Side-chain swaps in a nanobody against a Corynebacterium variabile DUF732 protein

The starting design was a 124-residue nanobody modelled against a DUF732 domain-containing protein from Corynebacterium variabile, with its three CDR loops and part of its framework resting on the target. All structures and outcomes described here were computed, and none was checked by experiment.

Target sequence: MDGVYADMLQDEGIDVTAGDIARASTAVCDAFDGGAGQGEALGIVEETTGATGWQATRILQAGVLSRCSQYVDSTY

Starting nanobody: QVQLVESGGSLVQPGGSLRLSCAASGRTSSIGVMGWFRQAPGKEREFVAAINVSDGTINYADSAKGRFTLSRDNTKNTVYLQMNSLKPDDTAVYYCAAFVIDREGGKRRLSEYWGQGTQVTVSS

Modelled complex:
């Protein structure tokens, strides 16, 4: 699934790889499990991928749907 | 491109069980995540359970763990939510949702599809 989400994001003009999605989603899911909010999760996306703003939000959503869909409402 | 139809909501006594069903039709091969959310009157919608279709991973909200079981019938594109040990706090409209990677206008996009909801009421 990480490759499919990377392709989707690349179609939107976001330069990330499947590896970027794997690393970001792993760190984000661990943070949410530990009680993190959306702001900390977006910071993790920025640290792991370099993306900011709307691009970071899209990566967050893809990563959560890929690995920890219980947190999808925290990606809006 | 995807239609979702829920069924199985009912009135039950505390401690009772229900099984909810959600049948998907249309372009179901593009569904990435499928599952259940619920909304009680005056509250925000909350996640209940969902399955990642590609690898079968199932995630549950803390409130559902140990009481609810999500399963999927691949041949019918249907997910089920078996709800046991129901409590009054479980009273809500339960919505099926599918998160789909569609191609619209030549672009790959994430789309959300929702059912109409099915009422679950847990009352003595």
């Amino acid at each position: 699934m990480d490759g499919v989400y990377a392709d989707m994001l690349q179609d939107e003009g976001i330069d990330v790889t499947a590896g970027d999605i794997a690393r970001a989603s792993t760190a984000v899911c661990d943070a949410f499990d530990g009680g993190a909010g959306q702001g900390e999760a977006l910071g993790i996306v920025e640290e792991t991928t370099g993306a900011t703003g709307w691009q970071a939000t899209r990566i967050l959503q893809a990563g959560v749907l890929s690995r920890c869909s219980q947190y999808v409402d925290s990606t809006y | 491109q995807v239609q979702l139809v829920e069924s199985g909501g009912s009135l039950v006594q505390p401690g009772g069980s229900l099984r909810l069903s959600c049948a998907a039709s249309g372009r179901t091969s593009s569904i990435g995540v499928m599952g259940w959310f619920r909304q009680a009157p005056g509250k925000e919608r909350e996640f209940v359970a969902a399955i990642n279709v590609s690898d079968g991973t199932i995630n549950y909200a803390d409130s559902a763990k140990g009481r609810f079981t999500l399963s999927r019938d691949n041949t019918k594109n249907t997910v089920y939510l078996q709800m046991n040990s129901l409590k009054p706090d479980d009273t809500a409209v339960y919505y099926c949702a599918a998160f789909v990677i569609d191609r619209e206008g030549g672009k790959r996009r994430l789309s959300e599809y929702w059912g109409q909801g099915t009422q679950v009421t847990v009352s003595s």

Residues are numbered sequentially along each chain, without an antibody numbering scheme. In the binder's CDR3, Ile101 lay against target Val4 and Tyr5, while Arg108 formed salt bridges with Asp7 and Asp11 on the same helix. Binder Val33, Phe99 and Leu110 gathered around target Leu65, and binder Glu112 hydrogen-bonded to target Tyr76. CDR2 and the framework covered much of the target stretch from Ser66 to Asp73.

The first design carried V53S in CDR2, and predicted binding was stronger. Neither valine nor serine made a lasting contact with the target, so the contacts did not explain the gain. This design became the running best.

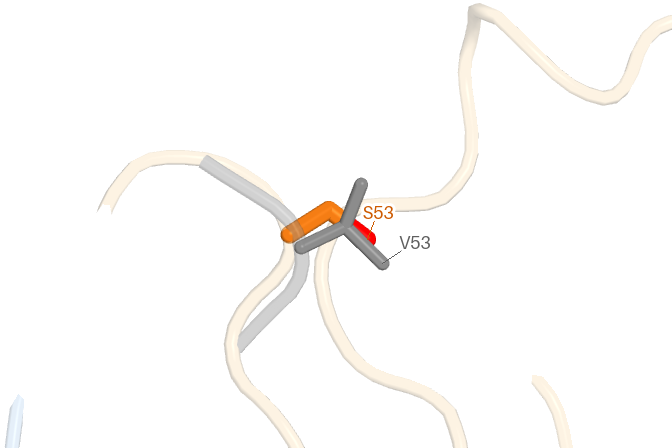
V53S is shown with the old side chain in gray and the new in orange; target residues, blue in these close-ups, are too distant to appear here. The close-ups each come from a single predicted structure, whose polar contacts are dashed; the description keeps to bonds found in a majority of the models.

The paired swaps F99M/R108V were strongly disfavored by the calculation. Binder Phe99 had rested against target Leu65 and Val72, and binder Arg108 had lain along Asp7 and Met8 while forming a salt bridge with Asp11. The variant could not be placed reliably on the target. It lacked both an aromatic ring and a positive charge facing acidic residues, and this design alone could not apportion the damage. Both swaps were dropped.

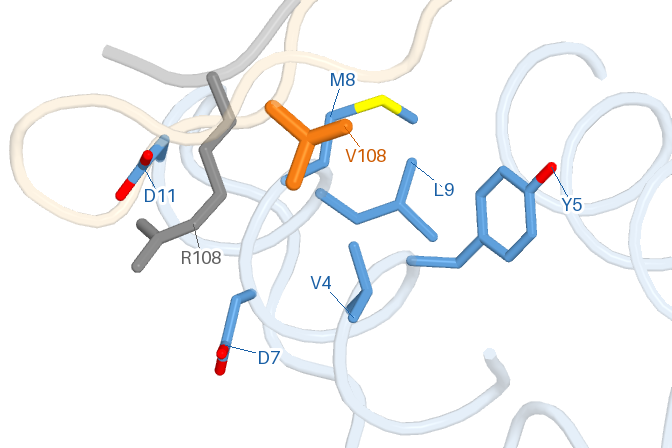
R108V is shown with the variant laid onto the earlier design's pose, near target residues including Asp7, Met8 and Asp11.

With E112Y in CDR3, predicted affinity decreased sharply. The glutamate had both hydrogen-bonded to and leaned against Tyr76, the target's last residue. Tyrosine can also hydrogen-bond, but it is bulkier and uncharged, and may have suited that spot poorly. No dependable binding arrangement emerged, and the running best kept Glu112.

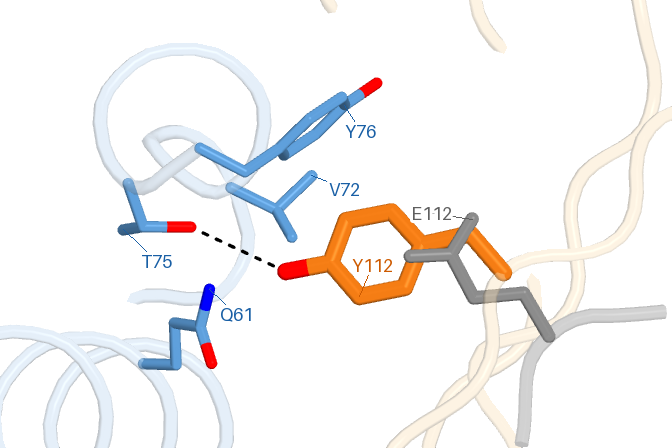
E112Y is shown with target Gln61, Val72, Thr75 and Tyr76.

Next came I101V, also in CDR3, and predicted affinity increased greatly. Isoleucine had touched target Val4 and Tyr5. Valine kept both partners and added Met8, despite being one carbon smaller. Perhaps the shorter branched side chain let the loop settle more closely against this hydrophobic face of the helix. The swap joined V53S in the running best.

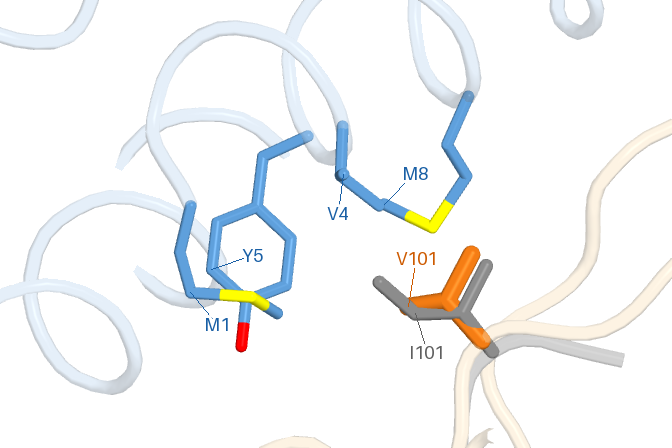
I101V is shown beside target Met1, Val4, Tyr5 and Met8.

G32L, in CDR1, was predicted to be advantageous. Glycine, which has no side chain, had only grazed target Met1, whereas leucine reached the ring of Tyr5. Elsewhere, binder Phe37 picked up contact with target Asp73, and binder Val101 gave up Val4 and Tyr5. CDR1 thus appeared to take over part of the surface that CDR3 had covered. Leu32 was carried forward.

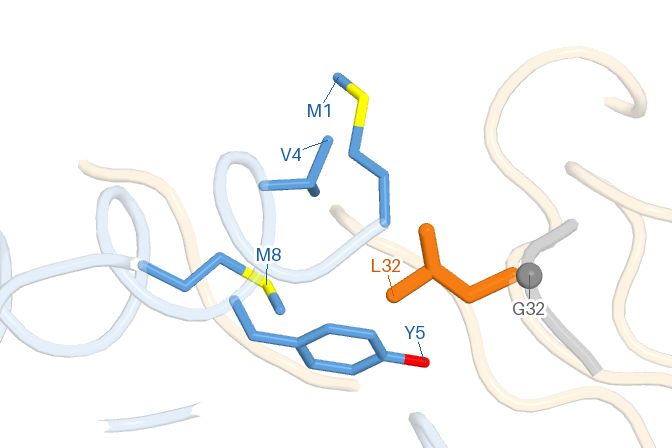
G32L is shown with target Met1, Val4, Tyr5 and Met8.

V101I restored the original isoleucine, and predicted binding was essentially unchanged. Valine now touched only target Met8, and isoleucine added Val4 with no evident benefit. The earlier large advantage of valine therefore seemed to depend on its surroundings, possibly fading once binder Leu32 shared this patch. The running best retained Val101.

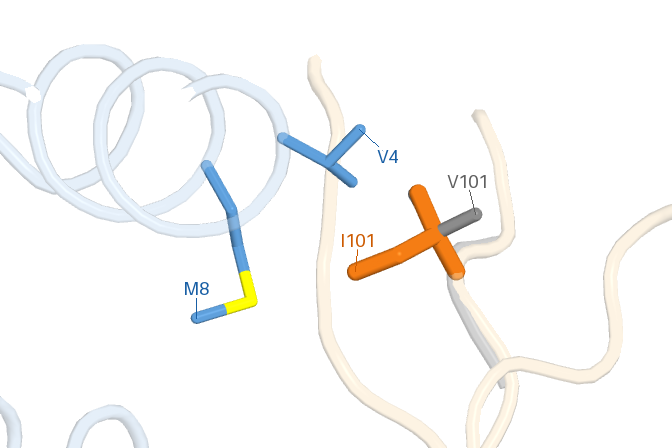
V101I is shown next to target Val4 and Met8.

The calculation favored S54G/V100A, which shortened a side chain in each of CDR2 and CDR3. Binder position 54 only brushed target Met1 before and after, and position 100 had no persistent target contact in either form. Smaller residues might have eased the loops into place, but the contacts offered no explanation, and neither swap could be credited alone. Both entered the running best.

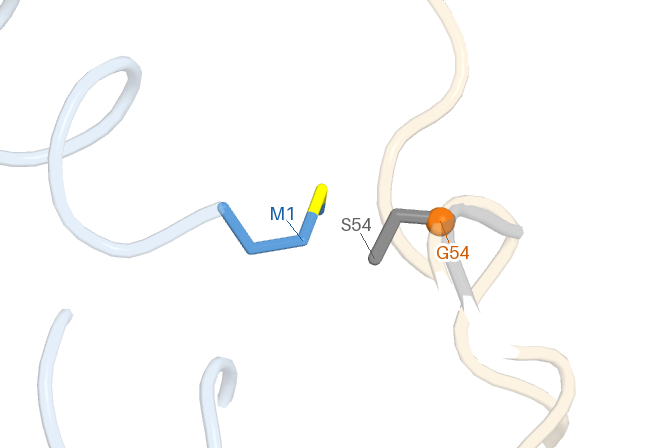
S54G is shown with target Met1.

F99T made predicted binding much weaker. The phenylalanine ring had spanned target Leu65 and Val72, linking a helix to the loop after it. Threonine is short and partly polar, and probably could not cover that hydrophobic surface. The modelled complex was too uncertain to reveal new contacts, and Phe99 stayed.

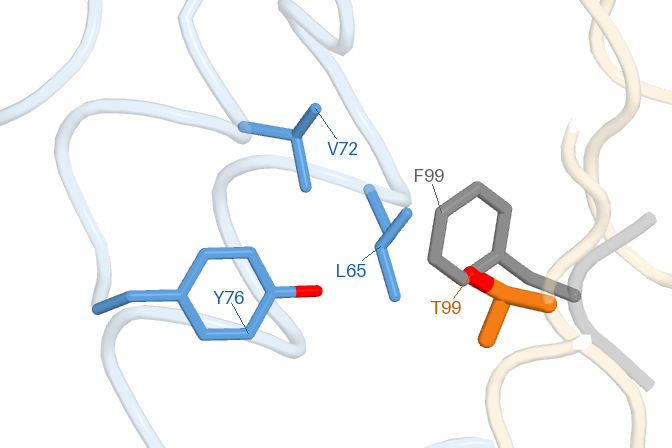
F99T is shown among target Leu65, Val72 and Tyr76.

L32Y was predicted to be severely damaging. In the running best, binder Leu32 by now nestled against target Met1, Val4 and Tyr5. The long, rigid tyrosine side chain may have been hard to accommodate at the start of that helix, although the variant gave no trustworthy placement in which to check this. Leucine was retained.

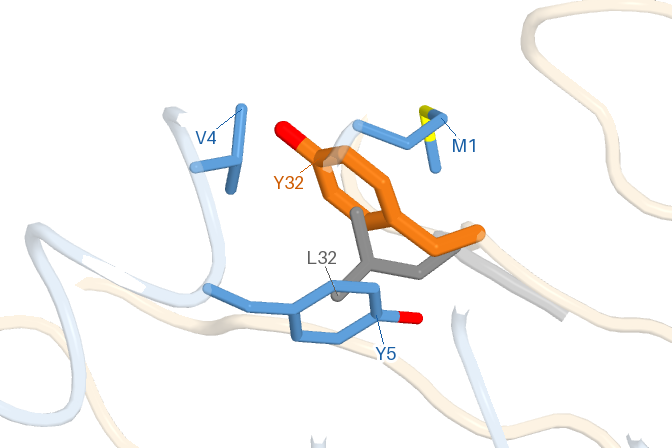
L32Y is shown beside target Met1, Val4 and Tyr5.

For L32F/R109T, predicted affinity decreased steeply. Phenylalanine kept target Met1 and Tyr5 but exchanged Val4 for Leu65. Binder Arg109 had merely skimmed target Met8 and Glu12, and threonine skimmed only Met8. The changes spread further: binder Phe99 lost target Val72 while Phe47 gained it, binder Val101 shifted from Met8 to Val4, and binder Arg108 stopped packing against Asp11. A ring at position 32 may have displaced the interface, consistent with the tyrosine result, but a contribution from R109T could not be excluded. Neither swap was kept.

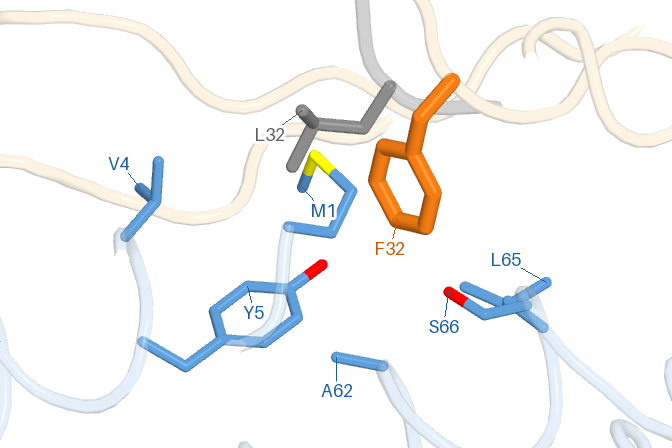
L32F is shown with target Met1, Val4, Tyr5, Ala62, Leu65 and Ser66.

V101I/R109Y was predicted to be tolerated, with no clear gain or loss. Isoleucine again added target Val4 to the Met8 contact, and tyrosine at 109 made only glancing contact with Met8. This suggested that the charge of binder Arg109 mattered little, even with target Glu12 nearby. The running best stood.

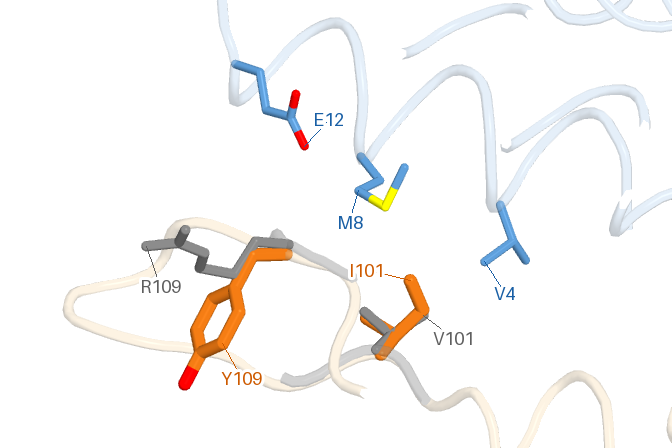
V101I/R109Y is shown near target Val4, Met8 and Glu12.

S53W left predicted affinity about where it was. Serine had made a faint contact with target Met1, and tryptophan found no steady partner. This CDR2 position evidently had room for a large ring, which also argued against small size alone as the reason for the earlier V53S gain. Ser53 remained.

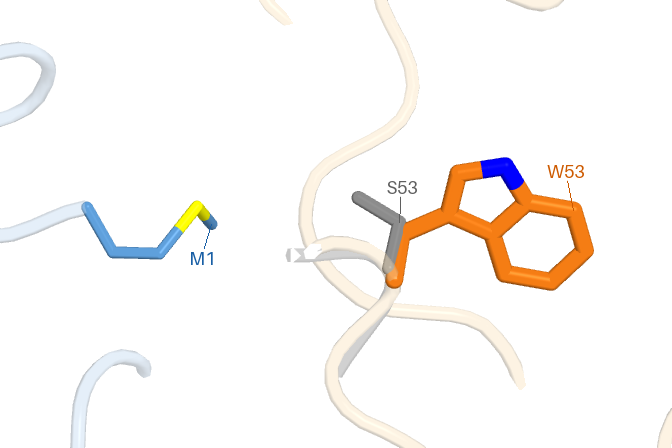
S53W is shown with target Met1.

F99M, this time alone, was heavily disfavored by the calculation. Where phenylalanine had covered target Leu65 and Val72, the methionine variant yielded no credible complex. Methionine is hydrophobic but flexible, so the flat, rigid shape of the ring probably mattered as well as its nonpolar character. This swap might have sufficed to explain the earlier F99M/R108V result, leaving the effect of R108V unknown. It was discarded.

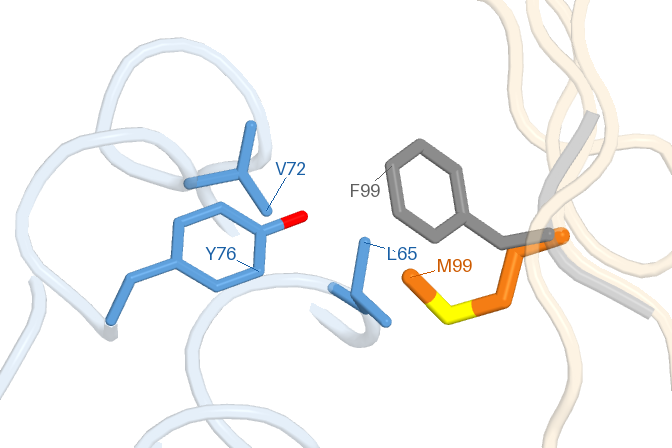
F99M is shown with the variant laid onto the earlier design's pose, beside target Leu65, Val72 and Tyr76.

With L32Q, predicted binding held roughly level. Glutamine kept target Tyr5 but let go of Met1 and Val4, while binder Val101 regained Val4 and Tyr5. The two binder positions again seemed to compensate for each other. Position 32 apparently accepted a polar side chain of moderate size, though the running best kept leucine.

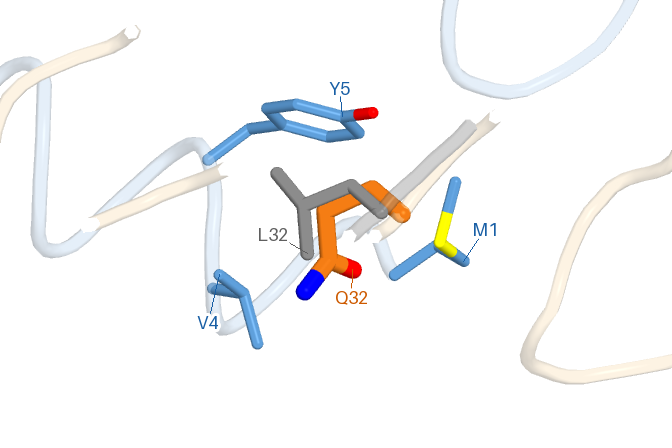
L32Q is shown next to target Met1, Val4 and Tyr5.

F99V brought a large decrease in predicted affinity. Valine is nonpolar, but it presumably lacked the reach to replace a ring lying across target Leu65 and Val72. The nanobody's position on the target became uncertain, as it had with threonine and methionine, and the swap was set aside.

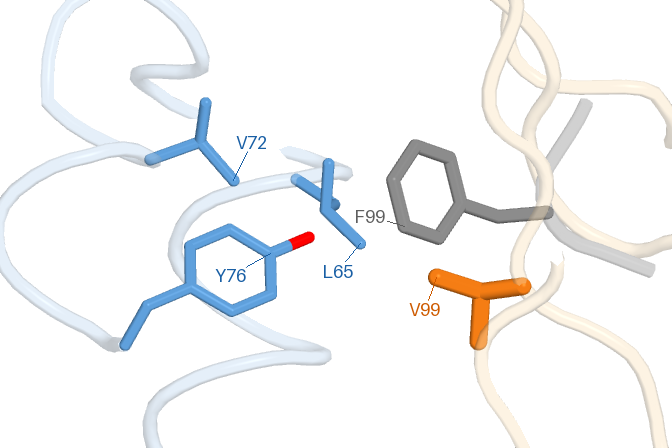
F99V is shown with target Leu65, Val72 and Tyr76.

E112Y, repeated on the updated running best, again gave far weaker predicted binding. This time the contacts could be read. The new tyrosine still leaned on target Tyr76, but the hydrogen bond was gone. Binder Leu32 also lost target Met1, and binder Leu110 lost target Gln61. Packing alone seemed a poor substitute for the glutamate's polar interaction, and the added bulk may have shifted the binder. Glu112 was kept.

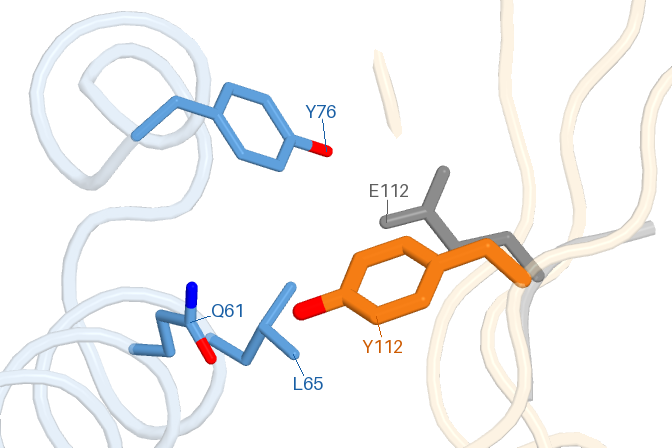
E112Y is shown beside target Gln61, Leu65 and Tyr76.

The best design overall was G32L/V53S/S54G/V100A/I101V. Its predicted binding was much stronger than that of the starting nanobody, and its interface was modelled with confidence.

Final nanobody: QVQLVESGGSLVQPGGSLRLSCAASGRTSSILVMGWFRQAPGKEREFVAAINSGDGTINYADSAKGRFTLSRDNTKNTVYLQMNSLKPDDTAVYYCAAFAVDREGGKRRLSEYWGQGTQVTVSS

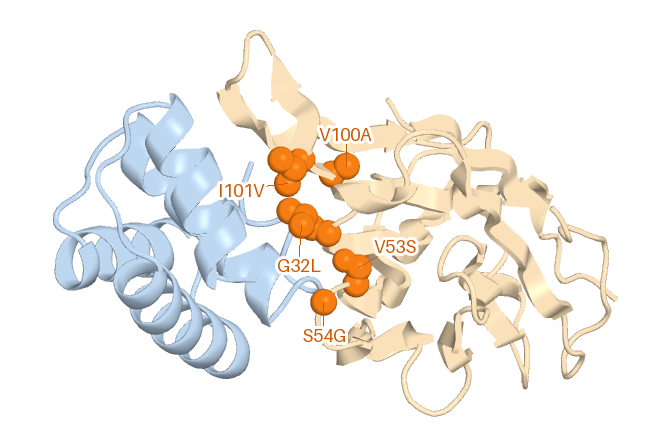
The whole final complex is shown with the target in pale blue, the binder in pale orange and the side chains that differ from the start as orange spheres.

Taken together, the predictions favored a binder with phenylalanine at 99 across target Leu65 and Val72, and glutamate at 112 hydrogen-bonded to target Tyr76. Near target Tyr5, they favored a medium-sized, nonaromatic side chain at binder position 32, either leucine or glutamine. A branched hydrophobic residue at 101 suited target Met8, with valine preferred at first and isoleucine comparable once Leu32 was present. Gly54 and Ala100 were favored as a pair, and serine or tryptophan served at 53, for reasons the contacts did not reveal.

Other binder residues supported the modelled interface without being tested individually. Val33 and Leu110 supplied hydrophobic contact with target Leu65, and Arg108 paired its charge with target Asp7 and Asp11. Asn52 and Asn59 provided hydrogen bonds along target Ser66, Arg67 and Ser69, while framework Phe37 and Phe47 covered the adjoining loop. The swaps to avoid, according to the predictions, were an aromatic ring at binder position 32, tyrosine in place of Glu112, and a smaller or more flexible substitute for Phe99.